# Designing a minibinder for a Mesobacillus DUF7878 protein

A loop tryptophan, flanked by hydrophobic side chains and a glutamate, is the landmark of this binding site. It belongs to the target, a DUF7878 domain-containing protein from Mesobacillus, shown here possibly as a single domain. All structures and binding outcomes below are computed, not measured.

Target sequence: MFFNEQYILLLELGIALKKWLQKIKLNDIESFEYITMDDDEGPLLEFIYTNNGWGIYSRWQEFEFQKSIPIEILIEAIEYFLSDLQEQLLSAYNLRLTDYL

Starting binder, 92 residues in three helices: SERERERERRREIIRERRREAEEEAEEAEREAREDDPERARAFRAAYKLFVIISFVELIIVEADDDFDDEEFERMLEASRRRFDRRLEAIAN

Co-folded model of the target and the binder:
Amino acid sequence: MFFNEQYILLLELGIALKKWLQKIKLNDIESFEYITMDDDEGPLLEFIYTNNGWGIYSRWQEFEFQKSIPIEILIEAIEYFLSDLQEQLLSAYNLRLTDYL
Amino acid sequence: SERERERERRREIIRERRREAEEEAEEAEREAREDDPERARAFRAAYKLFVIISFVELIIVEADDDFDDEEFERMLEASRRRFDRRLEAIAN
Repeated sequence: MFFNEQYILLLELGIALKKWLQKIKLNDIESFEYITMDDDEGPLLEFIYTNNGWGIYSRWQEFEFQKSIPIEILIEAIEYFLSDLQEQLLSAYNLRLTDYL
Repeated sequence: SERERERERRREIIRERRREAEEEAEEAEREAREDDPERARAFRAAYKLFVIISFVELIIVEADDDFDDEEFERMLEASRRRFDRRLEAIAN
């Protein structure tokens, strides 16, 4: 199947999240911004570090979520997403995220 | 625990909906690919945005112990409606 454009989009996000998570686990605290080459309107997804915890923002979100969350919750959600993504990439395309880090 | 099982069920619902949206976007992209590559790219971009929204939904499910079933359904309906409207706009 010639059709790997969908996996490229998922892979790009997965790589960005995994790289950022590695920094967080080494206590290198910085905000996260996910920007793609095919979108010039700014970040699609942001994790903003504040005194009250982490704010989560997305340009396309219609449901408001105003809570700051602890980093542990954010890590758990990212690891769940990456695990699901890795399963999908391996199953559908025989690819591993670690091959692109 | 009961709360952990509820979060797992909600995560699974979000995952299944994401996979359904993926299939729909892939079909639309495939049908447009040879004759209208700009529209094919738009279908791929629409799916990317839905993946982002689905990931935000996962975070909310993990973060909010008081997030009831009605709020959960409203969140999922809002994101699906936006995706559907986007696909419709691209198709026309």

Each design edits the reference, meaning the best binder so far. Binder residues are spelled out (leucine 49), while target residues take three-letter names (Trp60).

## Design 1

Q: Is phenylalanine 55 to leucine a favourable edit?

A: Yes, it is predicted to be favourable, and this becomes the reference. From helix 2, leucine keeps the ring's contacts with the target's Leu17, Ile78 and Phe81 but gives up Leu45 and Phe47. The smaller side chain may fit this hydrophobic pocket more comfortably.

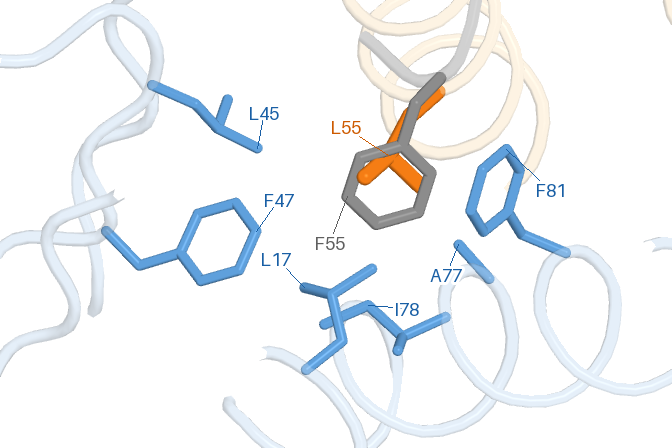
Phenylalanine 55 (old, gray) to leucine (new, orange), among the target's Leu17, Ile78 and Phe81 (blue). Only one of the repeated predictions is pictured each time, with dashes for its possible hydrogen bonds; the text follows the consensus of the predictions, so the two can differ.

## Design 2

Q: Would arginine 18 to tryptophan, arginine 44 to histidine, glutamate 62 to lysine and glutamate 71 to methionine tighten or loosen the grip?

A: Loosen it, by prediction, so the reference stays. Lysine 62 turns a like-charge encounter with Glu76 into a salt bridge, histidine 44 moves from Glu5 to Gln6, and methionine 71 settles against Phe63. Tryptophan 18, however, trades arginine's Asp84 salt bridge and Gln88 hydrogen bond for packing, a loss that may outweigh those gains.

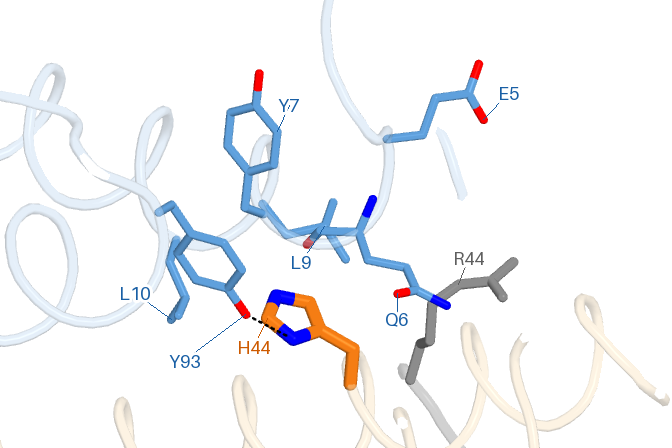
Arginine 44 to histidine, near the target's Glu5 and Gln6.

## Design 3

Q: Is binding lower or higher after arginine 11 to alanine, glutamate 12 to phenylalanine, alanine 63 to isoleucine and alanine 78 to glutamate?

A: Predicted binding is far lower, and the edits are dropped. Positions 11 and 12 remain beside Tyr80. Isoleucine 63 reaches beyond Ile69 to Phe65 and Ile73, possibly crowding them. Glutamate 78 approaches the target's Glu62, which loses its salt bridge to arginine 85, so repulsion is another plausible cause.

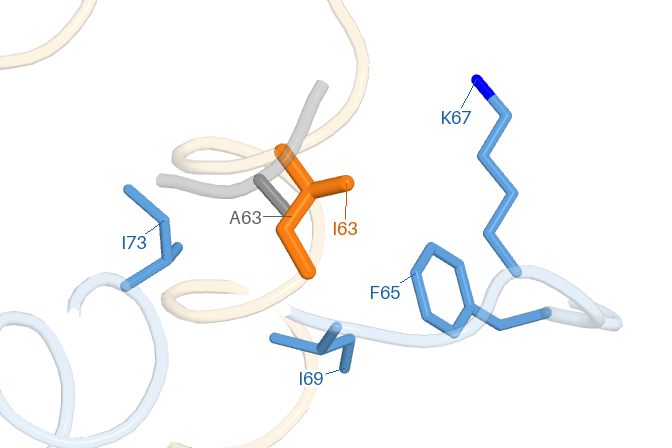
Alanine 63 to isoleucine, beside the target's Phe65, Ile69 and Ile73.

## Design 4

Q: Do glutamate 12 to lysine, arginine 18 to lysine, leucine 55 to methionine and valine 56 to threonine favour binding?

A: No, the prediction is unfavourable, and the reference stands. Lysine 18 keeps the Asp84 salt bridge but loses the Gln88 hydrogen bond, and methionine 55 exchanges Ile78 for Leu45. Either could be costly. Threonine 56 replaces packing against Gln61 with a hydrogen bond, while position 12 still only grazes Tyr80.

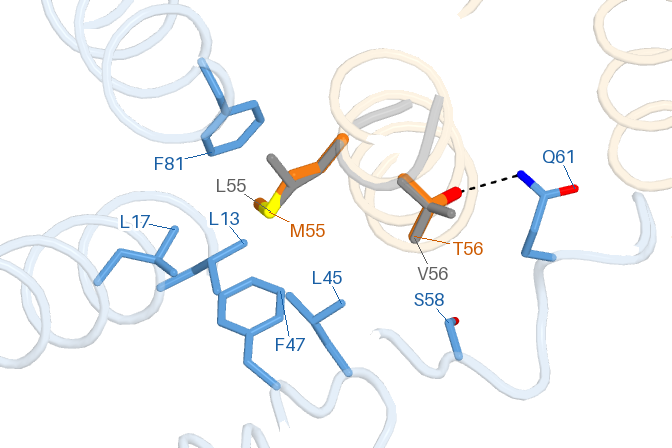
Leucine 55 to methionine and valine 56 to threonine, with the target's Leu17, Leu45, Gln61 and Phe81.

## Design 5

Q: Would lysine 48 to threonine, isoleucine 53 to valine, isoleucine 60 to tryptophan and phenylalanine 67 to methionine tighten or loosen the grip?

A: Likely neither, according to the model, so none is kept. Threonine 48 retains Leu9 but loses Tyr34 and the Thr36 hydrogen bond, and valine 53 still touches Trp60. Tryptophan 60 picks up Phe63 as position 67 releases it, so gains and losses may cancel.

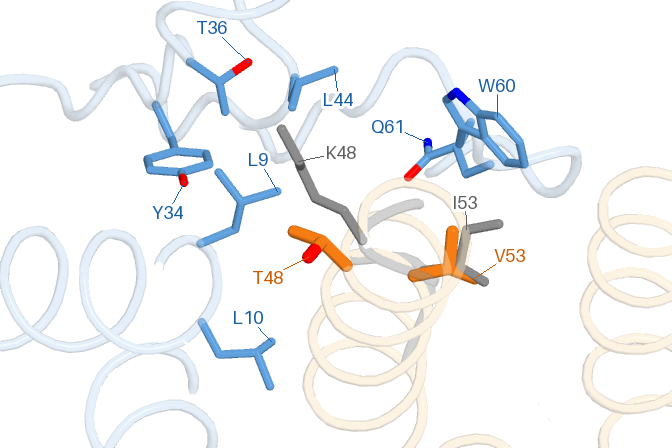
Lysine 48 to threonine and isoleucine 53 to valine, with the target's Leu9, Thr36 and Trp60.

## Design 6

Q: Is binding lower or higher after glutamate 12 to aspartate, arginine 19 to tyrosine, glutamate 22 to methionine and arginine 82 to valine?

A: Neither; computed binding is essentially the same, and the reference holds. Tyrosine 19 and methionine 22 lie against Gln88, valine 82 stays against Trp60, and position 12 remains marginal. Salt bridges to the target's Asp84 and Glu62 disappear, as does a Gln88 hydrogen bond. New contacts elsewhere, including glutamate 26 with Tyr93, may compensate.

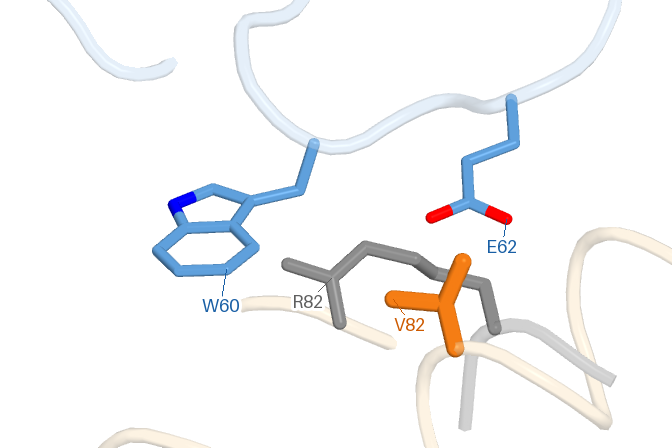
Arginine 82 to valine, beside the target's Trp60 and Glu62.

## Design 7

Q: Are arginine 11 to tryptophan, leucine 55 to tryptophan, leucine 58 to lysine and glutamate 62 to valine favourable together?

A: No, they are predicted to be strongly unfavourable and are discarded. The binder shifts, and tryptophan 55 leaves Leu17 and Ile78, suggesting it is too bulky for the pocket. Lysine 58 abandons Tyr80 and Phe81 to pair with Asp84, while arginine 18 loses its polar links. Tryptophan 11 and valine 62 both touch Tyr80.

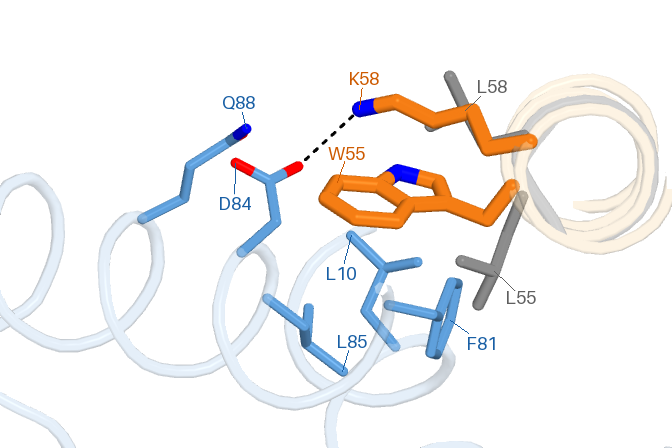
Leucine 55 to tryptophan and leucine 58 to lysine near the target's Phe81 and Asp84, with the old binder laid onto the new pose.

## Design 8

Q: Would arginine 18 to histidine, tyrosine 47 to phenylalanine, lysine 48 to glutamate and isoleucine 53 to lysine tighten or loosen the grip?

A: The modelled grip loosens, leaving the reference in place. Histidine 18 keeps Gln88 but loses the Asp84 salt bridge, phenylalanine 47 loses Gln6, and glutamate 48 loses Tyr34 and Thr36. Lysine 53 gains a salt bridge to the target's Glu62, apparently too little to make up the difference.

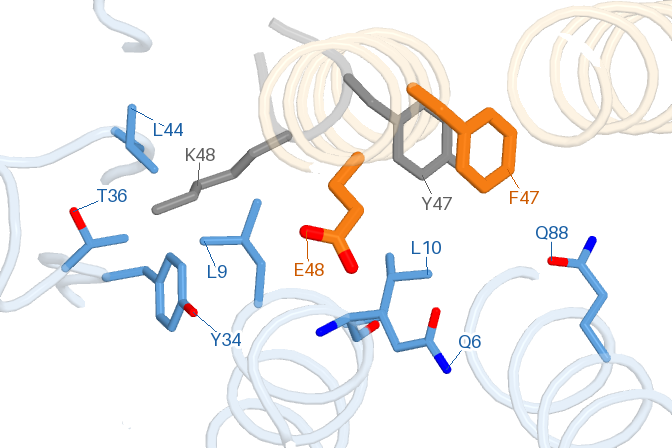
Lysine 48 to glutamate and tyrosine 47 to phenylalanine, near the target's Leu9, Leu10 and Tyr34.

## Design 9

Q: Is binding lower or higher after tyrosine 47 to leucine, isoleucine 53 to methionine, isoleucine 60 to valine and glutamate 88 to alanine?

A: Higher, by prediction, and all four edits enter the reference. Leucine 47 keeps Gln6 but loses Leu10, methionine 53 and valine 60 retain Trp60 and Phe65 respectively, and position 88 stays off the interface. These contacts do not explain the gain. It may be indirect, since arginine 18 now meets Phe81 and arginine 19 hydrogen-bonds to Gln88.

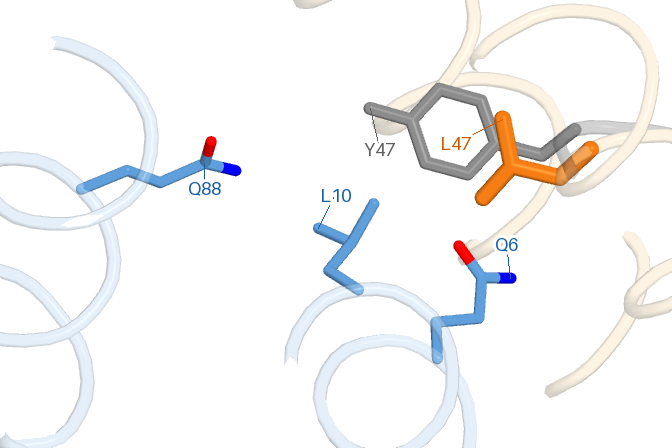
Tyrosine 47 to leucine, with the target's Gln6, Leu10 and Gln88.

## Design 10

Q: Is leucine 49 to glutamine a favourable edit?

A: It is predicted to be neutral and is not adopted. Glutamine loses Leu44 but stays against Trp60, while isoleucine 52 gains contact with that ring. This position seems to tolerate an uncharged polar side chain.

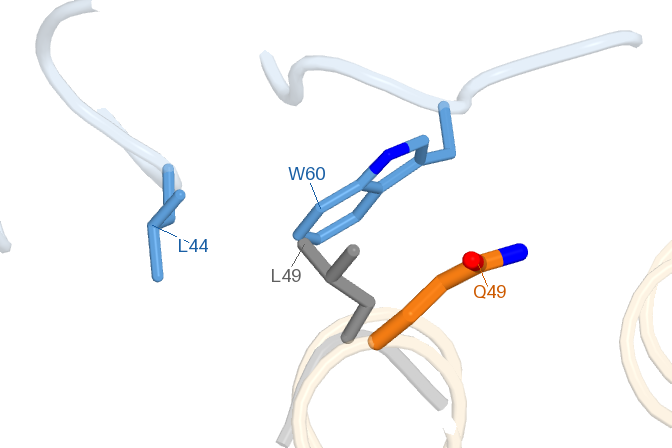
Leucine 49 to glutamine, beside the target's Leu44 and Trp60.

## Design 11

Q: Would glutamate 22 to methionine alone tighten or loosen the grip?

A: It is expected to loosen it, so the reference is unchanged. This helix 1 position trades its Gln88 hydrogen bond for contact with Tyr7, and nearby arginine 19 loses Asp84 and Gln88. Thinning that polar network probably costs more than the new packing returns.

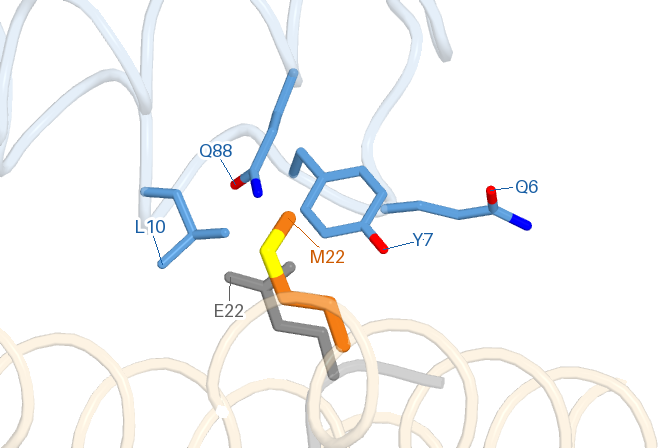
Glutamate 22 to methionine, near the target's Tyr7 and Gln88.

## Design 12

Q: Is binding lower or higher after glutamate 26 to arginine?

A: Neither; predicted binding is about the same, and the edit is set aside. Arginine still rests against Gln6 but lacks glutamate's hydrogen bonds to Asn4 and Gln6, which suggests those bonds contribute little overall.

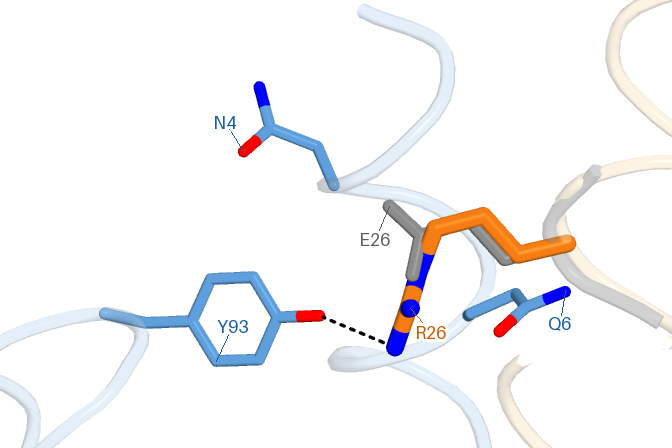
Glutamate 26 to arginine, with the target's Asn4, Gln6 and Tyr93.

## Design 13

Q: Do glutamate 22 to methionine, glutamate 26 to arginine, arginine 30 to glutamate and lysine 48 to leucine favour binding?

A: Yes, the prediction is favourable, and this becomes the reference. Leucine 48 gives up the Thr36 hydrogen bond but adds Leu13 to Leu9, Tyr34 and Leu44, surroundings that plausibly suit a nonpolar side chain. Position 30, previously free, hydrogen-bonds to Gln6, while methionine 22 lies against Gln88 and arginine 26 against Tyr93. The edits at 22 and 26 do not help singly, which points toward 48, 30 or a combined effect.

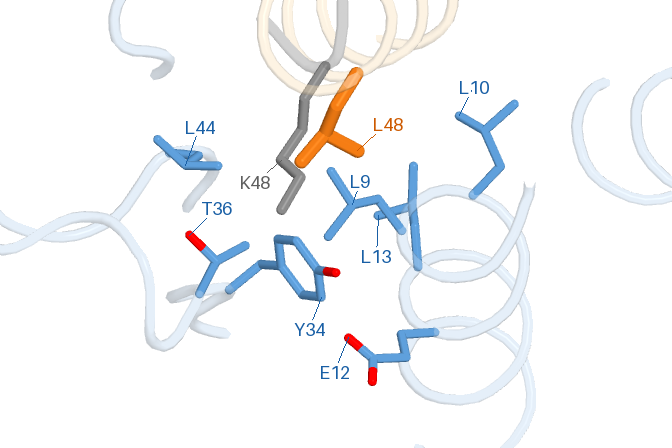
Lysine 48 to leucine, among the target's Leu9, Leu13, Tyr34 and Leu44.

## Design 14

Q: Would methionine 53 to proline tighten or loosen the grip?

A: Loosen it, in the model, so methionine stays. Proline keeps Trp60 but no longer reaches Gln61 or Phe63. Lacking a backbone amide hydrogen, it may also distort helix 2, which carries much of the interface.

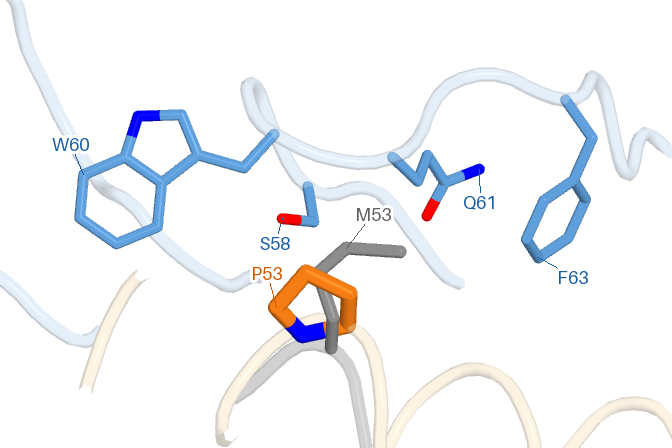
Methionine 53 to proline, beside the target's Trp60, Gln61 and Phe63.

## Design 15

Q: Is binding lower or higher after leucine 55 to asparagine, aspartate 64 to glutamate, alanine 78 to serine and arginine 82 to phenylalanine?

A: Computed binding is far lower, and the reference is retained. The model cannot place this binder reliably, so its contacts are unknown. Polar asparagine probably suits the pocket of Leu17, Ile78 and Phe81 poorly. The edits at 64 and 82 also alter salt-bridge partners of the target's Lys67 and Glu62, so the cause is uncertain.

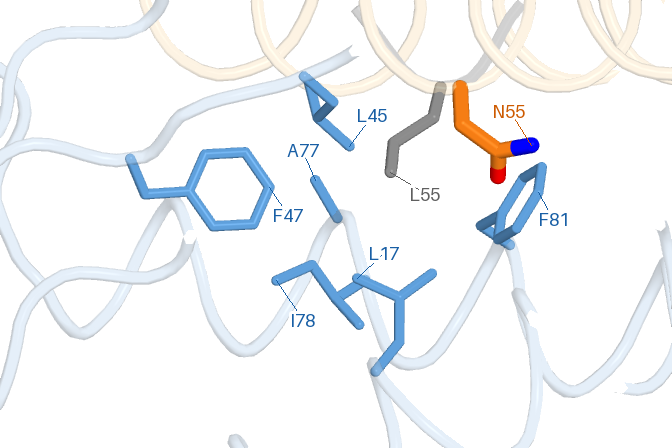
Leucine 55 to asparagine, laid onto the reference pose among the target's Leu17, Ile78 and Phe81.

## Design 16

Q: Are leucine 49 to phenylalanine, isoleucine 52 to threonine, arginine 81 to leucine and phenylalanine 83 to histidine favourable together?

A: No, they are predicted to be unfavourable and are not kept. Phenylalanine 49 preserves the Leu44 and Trp60 contacts, and position 81 makes no lasting contact either way. Threonine 52 loses Leu13 and histidine 83 loses Trp60, making reduced hydrophobic packing a likely explanation.

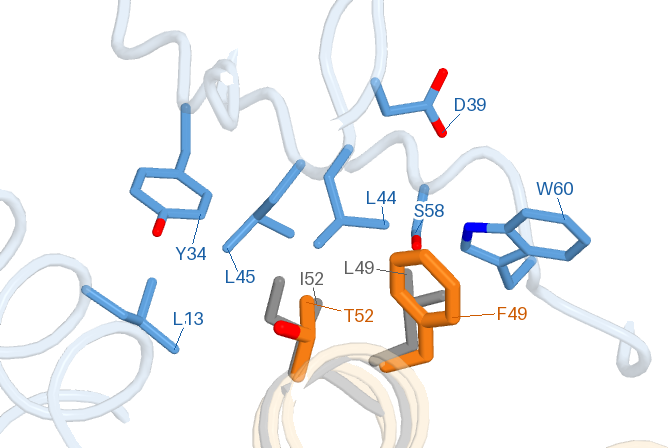
Isoleucine 52 to threonine and leucine 49 to phenylalanine, with the target's Leu13, Leu44, Leu45 and Trp60.

## What the target wants

Design 13 is the best overall, carrying its own edits and those of designs 1 and 9. It is predicted to bind far better than the start, with a confidently modelled interface.

Final sequence: SERERERERRREIIRERRREAMEEAREAEEEAREDDPERARAFRAALLLFVIMSLVELIVVEADDDFDDEEFERMLEASRRRFDRRLAAIAN

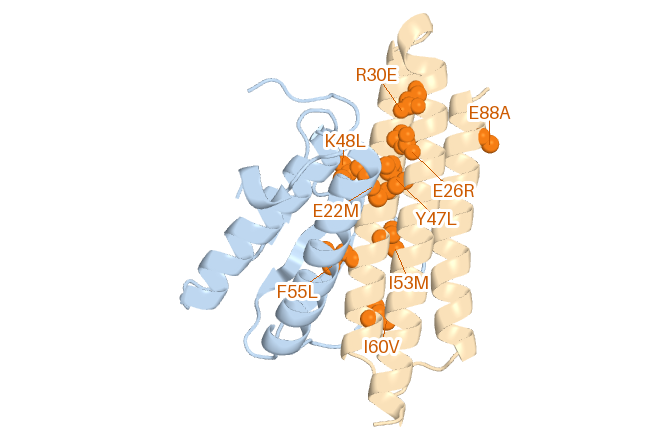
The final complex, with the target pale blue, the binder pale orange and side chains that differ from the start as orange spheres.

The predictions favour a hydrophobic face on helix 2. Leucine 55, against Leu17, Ile78 and Phe81, has the clearest support. Leucine 48, isoleucine 52, methionine 53 and leucine 58 extend that face, though their evidence comes mostly from grouped edits. Around it, the favoured design links arginine 18 to Asp84 and Gln88, covers Trp60 with methionine 53 and phenylalanine 83, and offers helix 3 arginines to the target's Glu62. Positions 26 and 49 appear more forgiving.

The predictions argue against proline at 53 and against methionine at 22 on its own. Less directly, they discourage very bulky or polar residues at 55, polar ones at 52 or 58, replacing arginine 18, and adding negative charge beside the target's Glu62.